The target is a LysR family transcriptional regulator from Pseudomonadota.

Target sequence: MIDFKALETLVWVATLRSFHRAAVKLNTTQPAVSQRIAQLETEIGARLLEREKRNVIPTEAGRHVLDYADRLLRLRAEMLH

Starting antibody Fv, with each chain numbered sequentially: VH: EVQLVESGGGLIQPGGSLRLSCVVSGFDFNDGLFSWIRQAPGKGLEWVSVIFTSYIIVYADSVKGRFTISRDSSQNTLYLQMNSLRAEDTAVYYCARFLGELDAWGQGTLVTVSS VL: DIQMTQSPSPLSASVGDRVTITCQASQDVYGFLNWYQQKPGKAPKLLIHDASSLQAGVPSRFSGSGSGTDFTFTISSLQPEDIATYYCQQSASLEFTFGGGTKVEIK

Predicted structure:
Amino acid sequence: MIDFKALETLVWVATLRSFHRAAVKLNTTQPAVSQRIAQLETEIGARLLEREKRNVIPTEAGRHVLDYADRLLRLRAEMLH
Amino acid sequence: EVQLVESGGGLIQPGGSLRLSCVVSGFDFNDGLFSWIRQAPGKGLEWVSVIFTSYIIVYADSVKGRFTISRDSSQNTLYLQMNSLRAEDTAVYYCARFLGELDAWGQGTLVTVSS
Amino acid sequence: DIQMTQSPSPLSASVGDRVTITCQASQDVYGFLNWYQQKPGKAPKLLIHDASSLQAGVPSRFSGSGSGTDFTFTISSLQPEDIATYYCQQSASLEFTFGGGTKVEIK
């Protein structure tokens, strides 16, 4: 099941270009971040991130999911405000 | 080769508004995290704002409520709308790309806020 | 936000001297610290990323070290073309804070 925590994790990994930096931002561990991404990739059925040089970047599928994740998280924030 | 070109700087009176533009080429704009950094004459670098998606937007406290960062993917352009300008906003404004570090910078555009 | 304290500022040295600049973060930035060189009238140029990794094309006399909150930038033998202001910058958060800068001058 895709949840907001998994979507938020993908957004921060892609934004900070690092699993480690994302773990710091989310107050969790790098293995937990990796696990959330792997579970999301299983549910989507595609790889969402790849390594480009020394950075983590989204795949084509990852950019697609990120676009929807951005919209969903914004709507959630609006609902709660 | 990534290129960033700023424009829109100029002389403005306090309380006025300016819109800066940064045209990006040589990089997939939709993958980019972009930042504005400014430098007052004779002073150090000061981070201003960053944008990745419509969800990920952060501002320095000194500009919150007055400046708005935005992007137009169809034109590969980053914007900084600056309202209620003050003398302390006088600076060269740079746009830069973040890929774990700020590895590509424009040449800057000067904003002068003076009576 | 994460405050970056850079010292010394300014710095005066002779050609051939070893130059050392320090940068201290107000909280743990792990290894996410970058060093930039800025010459008058120019945009900053990235020299070192992730504390110690030298950018391609940057002379080997430049080096960086440190982790956590304490970082060091070194020019092993100062050259005339190294006259510039050097900035540290943390990228552990999206509030990309910079040190105050160190202007390096030749005596």

All structures and binding outcomes described here come from computation, not measurement.

The first candidate combines heavy-chain T53→V/Y55→I/F98→L. In the starting design, T53 hydrogen-bonds to target D70, Y55 reaches D70 through its backbone and rests against target L73, and F98 only grazes target residues 15–17 and R21. Predicted affinity is lower, and no reliable pose emerges. Valine lacks threonine's hydroxyl, which may matter beside D70, but the three mutations cannot be separated.

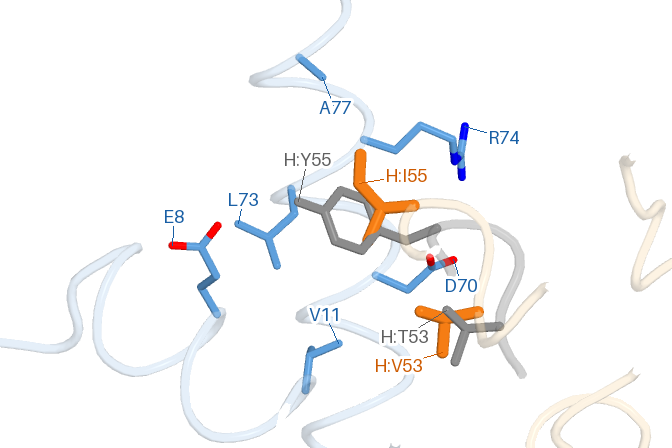
Heavy-chain Y55→I/T53→V near target D70, L73 and R74, with old side chains gray, new ones orange and target residues blue. These views use one predicted model apiece and draw its polar contacts as dashes; the discussion ignores those that don't recur across predictions.

Heavy-chain L33→G removes a CDR-H1 side chain that leans on target T15. The mutation is predicted to be harmless, though the starting design remains the incumbent. Glycine makes no lasting contact, and heavy-chain D31 moves its salt bridge from target R63 to R17. The leucine appears dispensable, perhaps because its neighbors can adjust.

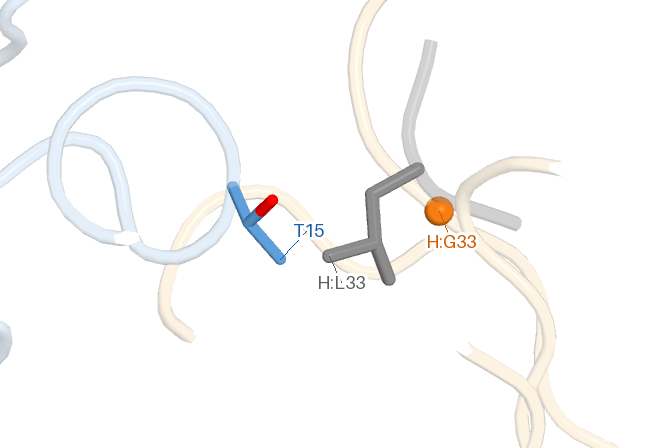
Heavy-chain L33→G beside target T15.

Heavy-chain I56→L alters a CDR-H2 residue nestled against target V11, W12 and T15. The calculation disfavors it and cannot place the antibody with confidence. Leucine is just as hydrophobic but branches farther from the backbone, so this patch probably cares about shape.

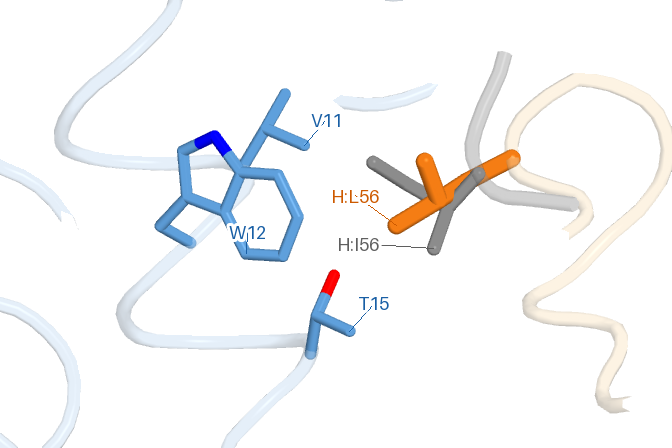
Heavy-chain I56→L, laid onto the earlier pose, with target V11, W12 and T15.

Next, heavy-chain D28→N/F52→I is paired with light-chain F32→Y. D28 has no regular partner, F52 covers target A14 and T15, and F32 lies against target H20 and R21. Predicted affinity is about the same, and the incumbent stays. The tyrosine adds a hydrogen bond to H20, while the isoleucine keeps only T15 and heavy-chain T53 loses hold of target D70. Gains and losses may cancel.

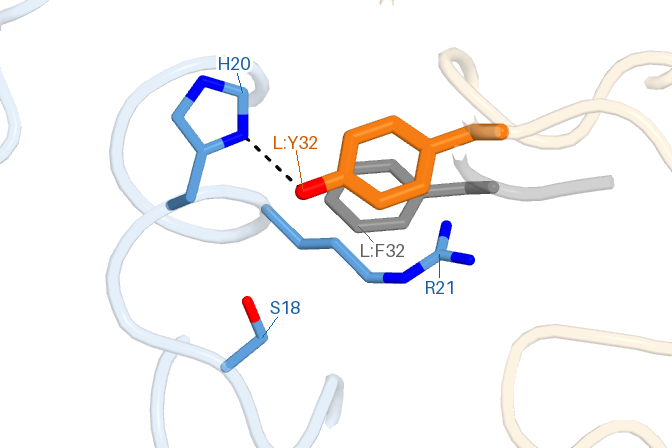
Light-chain F32→Y with target S18, H20 and R21.

Heavy-chain Y55→R replaces the ring resting on target L73. This candidate is inferior by the score and has no dependable pose. Although acidic target D70 is close, so is target R74, and a positive charge plausibly sits badly between that arginine and the hydrophobic L73.

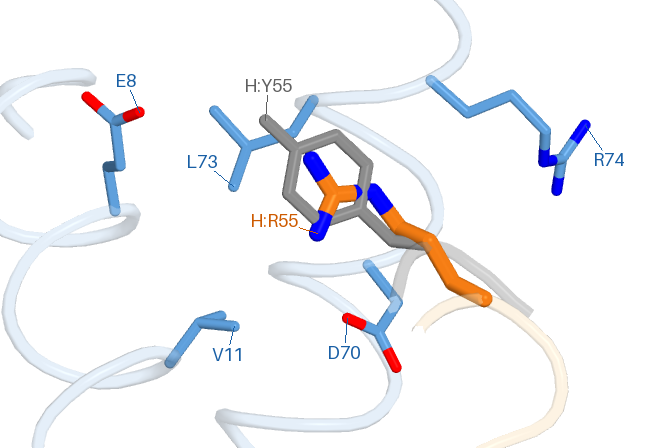
Heavy-chain Y55→R near target D70, L73 and R74.

With heavy-chain I56→Q, a polar amide replaces the isoleucine touching target V11, W12 and T15. The mutation is predicted to be harmful, and the binding mode becomes uncertain. Together with the leucine result, this suggests a need for both nonpolar character and isoleucine's shape.

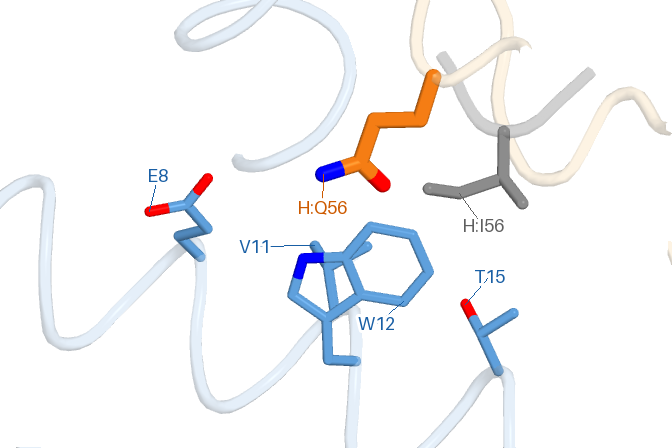
Heavy-chain I56→Q facing target V11, W12 and T15.

Heavy-chain F52→D puts an acid where a ring covers target A14 and T15. Predicted affinity drops, with no convincing pose. Isoleucine was tolerated here alongside other mutations, so the likely problem is burying a charge against a surface that cannot neutralize it.

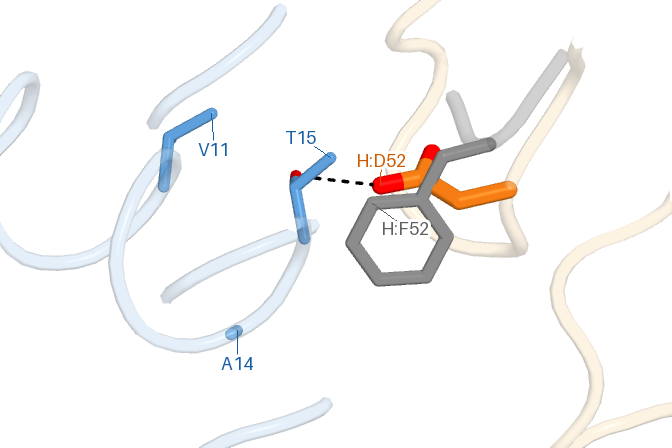
Heavy-chain F52→D near target V11, A14 and T15.

Another candidate joins heavy-chain Y55→I/V58→Y to light-chain F32→Y. Y55 contacts target D70 and L73, V58 has no consistent partner, and F32 touches target H20 and R21. It is superior by the score and becomes the incumbent, carrying all three mutations forward. I55 fits against target L73 and R74, Y58 reaches target W12 and hydrogen-bonds to target K25, and Y32 again bonds to H20. The longer reach at heavy-chain 58 is an appealing explanation, but no mutation is tested alone.

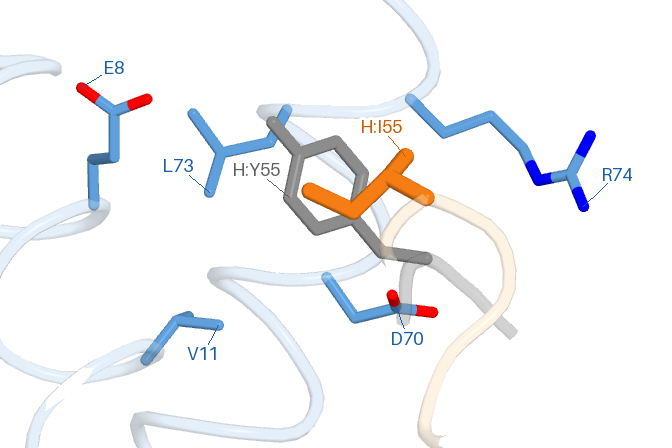
Heavy-chain Y55→I among target V11, D70, L73 and R74.

Heavy-chain S54→G/I56→L/L99→N follows. S54 hydrogen-bonds to target D70 and R74, I56 covers target V11, W12 and T15, and L99 in CDR-H3 lies along target R17. The combination is disfavored by the calculation. Glycine gives up the hydrogen bonds and leucine loses T15, while asparagine bonds to target R17 and N55. The two CDR-H2 losses are the likelier culprits, especially as I56→L was unfavorable alone.

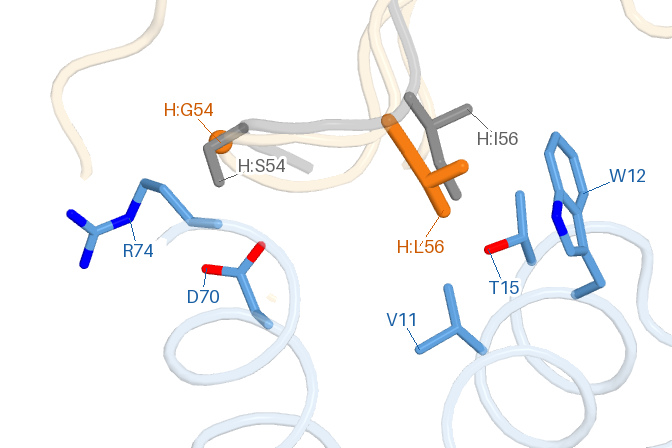
Heavy-chain I56→L/S54→G with target V11, W12, T15, D70 and R74.

Heavy-chain I55→R comes with light-chain Y30→D/Y32→R. I55 touches target L73 and R74, Y30 touches target H20 and V24, and Y32 engages target H20 and R21. Predicted affinity is far lower, and no trustworthy pose is found. Three packing residues become charged, and both new arginines would lie near target arginines, so repulsion and lost packing may both contribute.

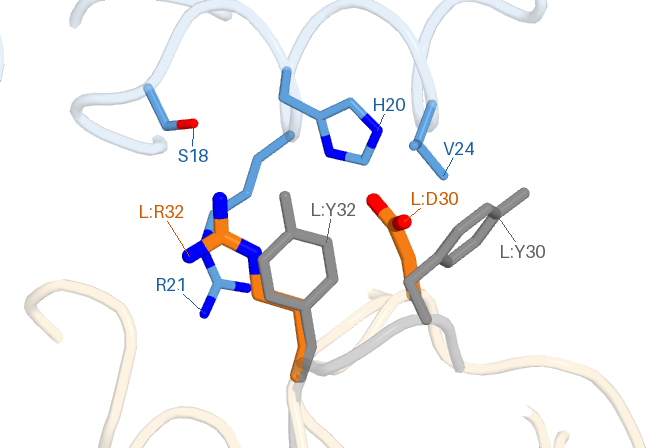
Light-chain Y32→R/Y30→D, laid onto the earlier pose, near target H20, R21 and V24.

The next candidate has heavy-chain I55→L/L99→Y and light-chain L94→F. The old residues meet the target at L73 and R74, at R17, and at W12 and L16, respectively. These mutations are predicted to be very harmful, leaving the pose unresolved. Two bulky rings could crowd the interface, though there are no reliable contacts to confirm it.

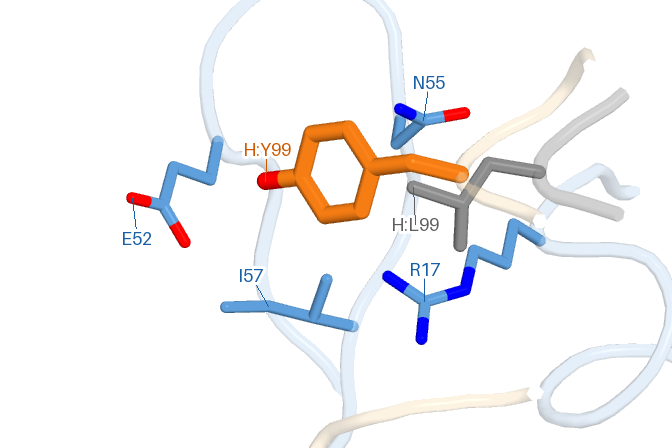
Heavy-chain L99→Y near target R17, N55 and I57.

Heavy-chain L99→N now appears alone, replacing the leucine against target R17. The calculation favors it, and it joins the incumbent. Asparagine hydrogen-bonds to target N55 through both side chain and backbone. Elsewhere, heavy-chain D31 and I55 gain backbone bonds to target R17 and D70, while heavy-chain Y58 loses its bond to target K25. A small amide seems to suit these polar target loops, a benefit apparently masked earlier by its companion mutations.

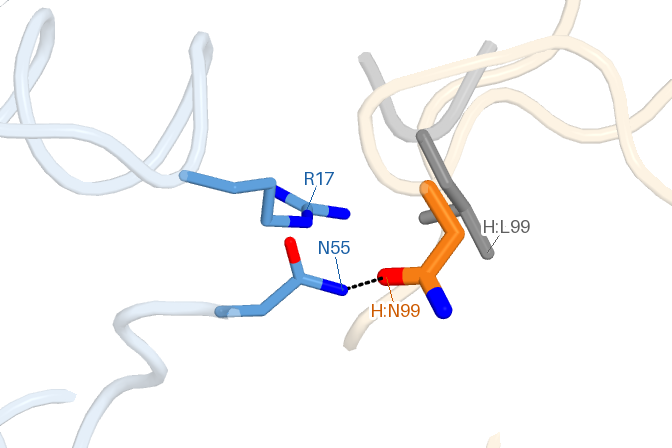
Heavy-chain L99→N with target R17 and N55.

Heavy-chain T53→N/I55→S/Y58→Q changes residues that contact target D70, the nearby L73 and R74, and W12, respectively. The result is inferior by the score. Serine adds a hydrogen bond to D70 but gives up L73 and R74, while the asparagine and glutamine only brush the target. One new polar bond probably cannot replace so much close contact.

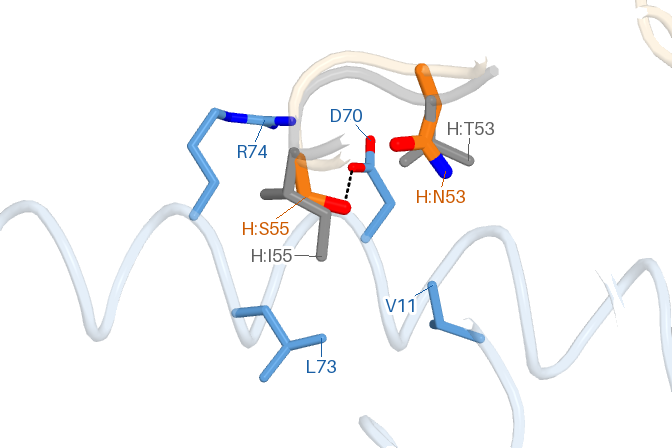
Heavy-chain I55→S/T53→N near target D70, L73 and R74.

In heavy-chain T53→S/N99→D/G100→S, the old residues hydrogen-bond to target D70, N55 and R21, respectively. Predicted affinity is lower. Both serines keep their predecessors' bonds, though position 53 no longer nestles against D70, and heavy-chain L33 slips off target T15. Aspartate trades the N55 bonds for a salt bridge to target R17, which apparently does not offset the combined losses.

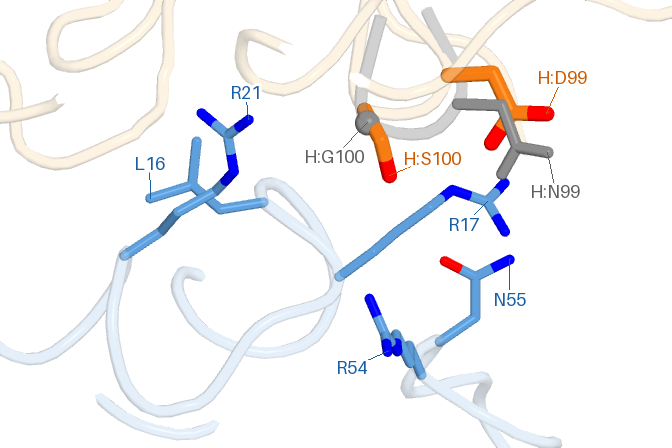
Heavy-chain G100→S/N99→D near target R17, R21 and N55.

Light-chain A92→V enlarges a CDR-L3 residue that just skims target R21. It is predicted to be very helpful and becomes part of the incumbent. Yet valine makes only glancing contact with target R21 and V24. It might fill a small gap or steady the loop, but the contacts do not explain so large a gain.

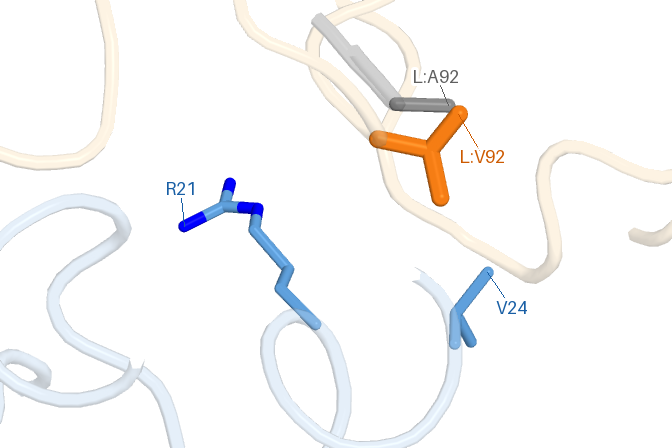
Light-chain A92→V beside target R21 and V24.

Heavy-chain L33→D/T53→L is combined with light-chain V29→I. L33 touches target T15, T53 bonds to target D70, and V29 has no stable partner. The calculation strongly disfavors this candidate. D33 forms a salt bridge with target R17, L53 moves to target P58 and L66, and I29 stays out of contact. Heavy-chain D31 loses target R17 and R63, and heavy-chain S54 loses its backbone bond to D70. The antibody appears to have shifted off its polar anchors.

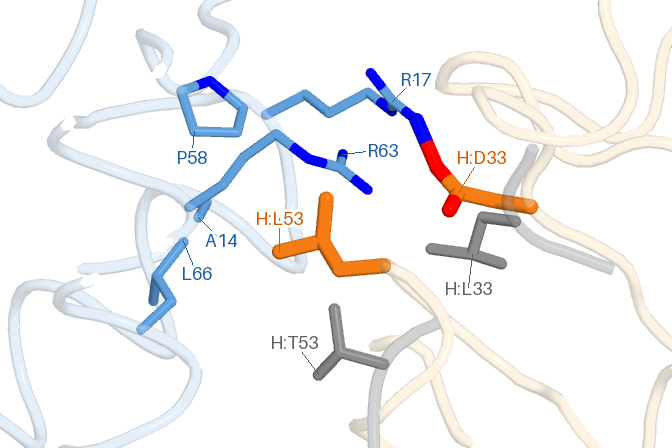
Heavy-chain T53→L/L33→D, with the old binder laid onto the new pose, near target R17, P58, R63 and L66.

The best design overall carries heavy-chain Y55→I/V58→Y/L99→N and light-chain F32→Y/A92→V. Its modelled interface is confident, and its predicted affinity is far higher than the starting design's.

Final sequence: VH: EVQLVESGGGLIQPGGSLRLSCVVSGFDFNDGLFSWIRQAPGKGLEWVSVIFTSIIIYYADSVKGRFTISRDSSQNTLYLQMNSLRAEDTAVYYCARFNGELDAWGQGTLVTVSS VL: DIQMTQSPSPLSASVGDRVTITCQASQDVYGYLNWYQQKPGKAPKLLIHDASSLQAGVPSRFSGSGSGTDFTFTISSLQPEDIATYYCQQSVSLEFTFGGGTKVEIK

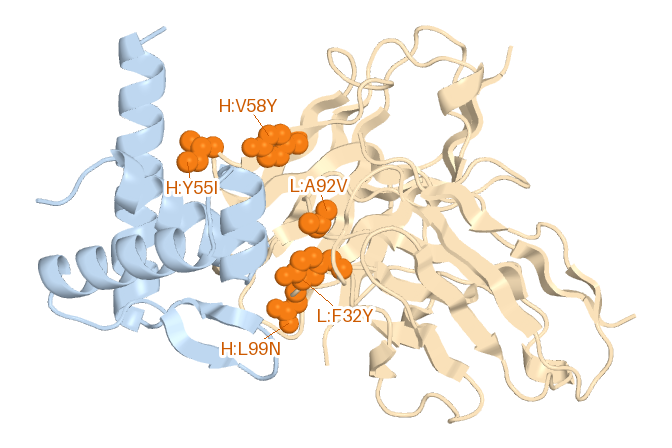
The final complex, with the target pale blue, the binder pale orange and side chains that differ from the start as orange spheres.

The predictions favor closely fitted nonpolar side chains over target V11, W12, T15, L16 and L73. Heavy-chain I56 has the clearest evidence, supported by a hydrophobic residue at heavy-chain 52, heavy-chain I55 and Y58, and light-chain L94. Around target H20, R21 and V24, the favored design places light-chain tyrosines at 30 and 32 and a valine at 92.

The preferred polar contacts are compact: hydroxyls at heavy-chain 53 and 54 for target D70, and a neutral amide at heavy-chain 99 for target N55. Heavy-chain D31 and E101 retain salt bridges to target R63 and R54, while heavy-chain G100 and light-chain S91 hydrogen-bond to target R21, though none of these is tested alone.

The calculations argue against an acid at heavy-chain 52, arginine at heavy-chain 55, and even a swap as mild as leucine at heavy-chain 56. Less directly, they discourage added bulk at heavy-chain 99 and light-chain 94, and giving up established contacts for a new salt bridge to target R17.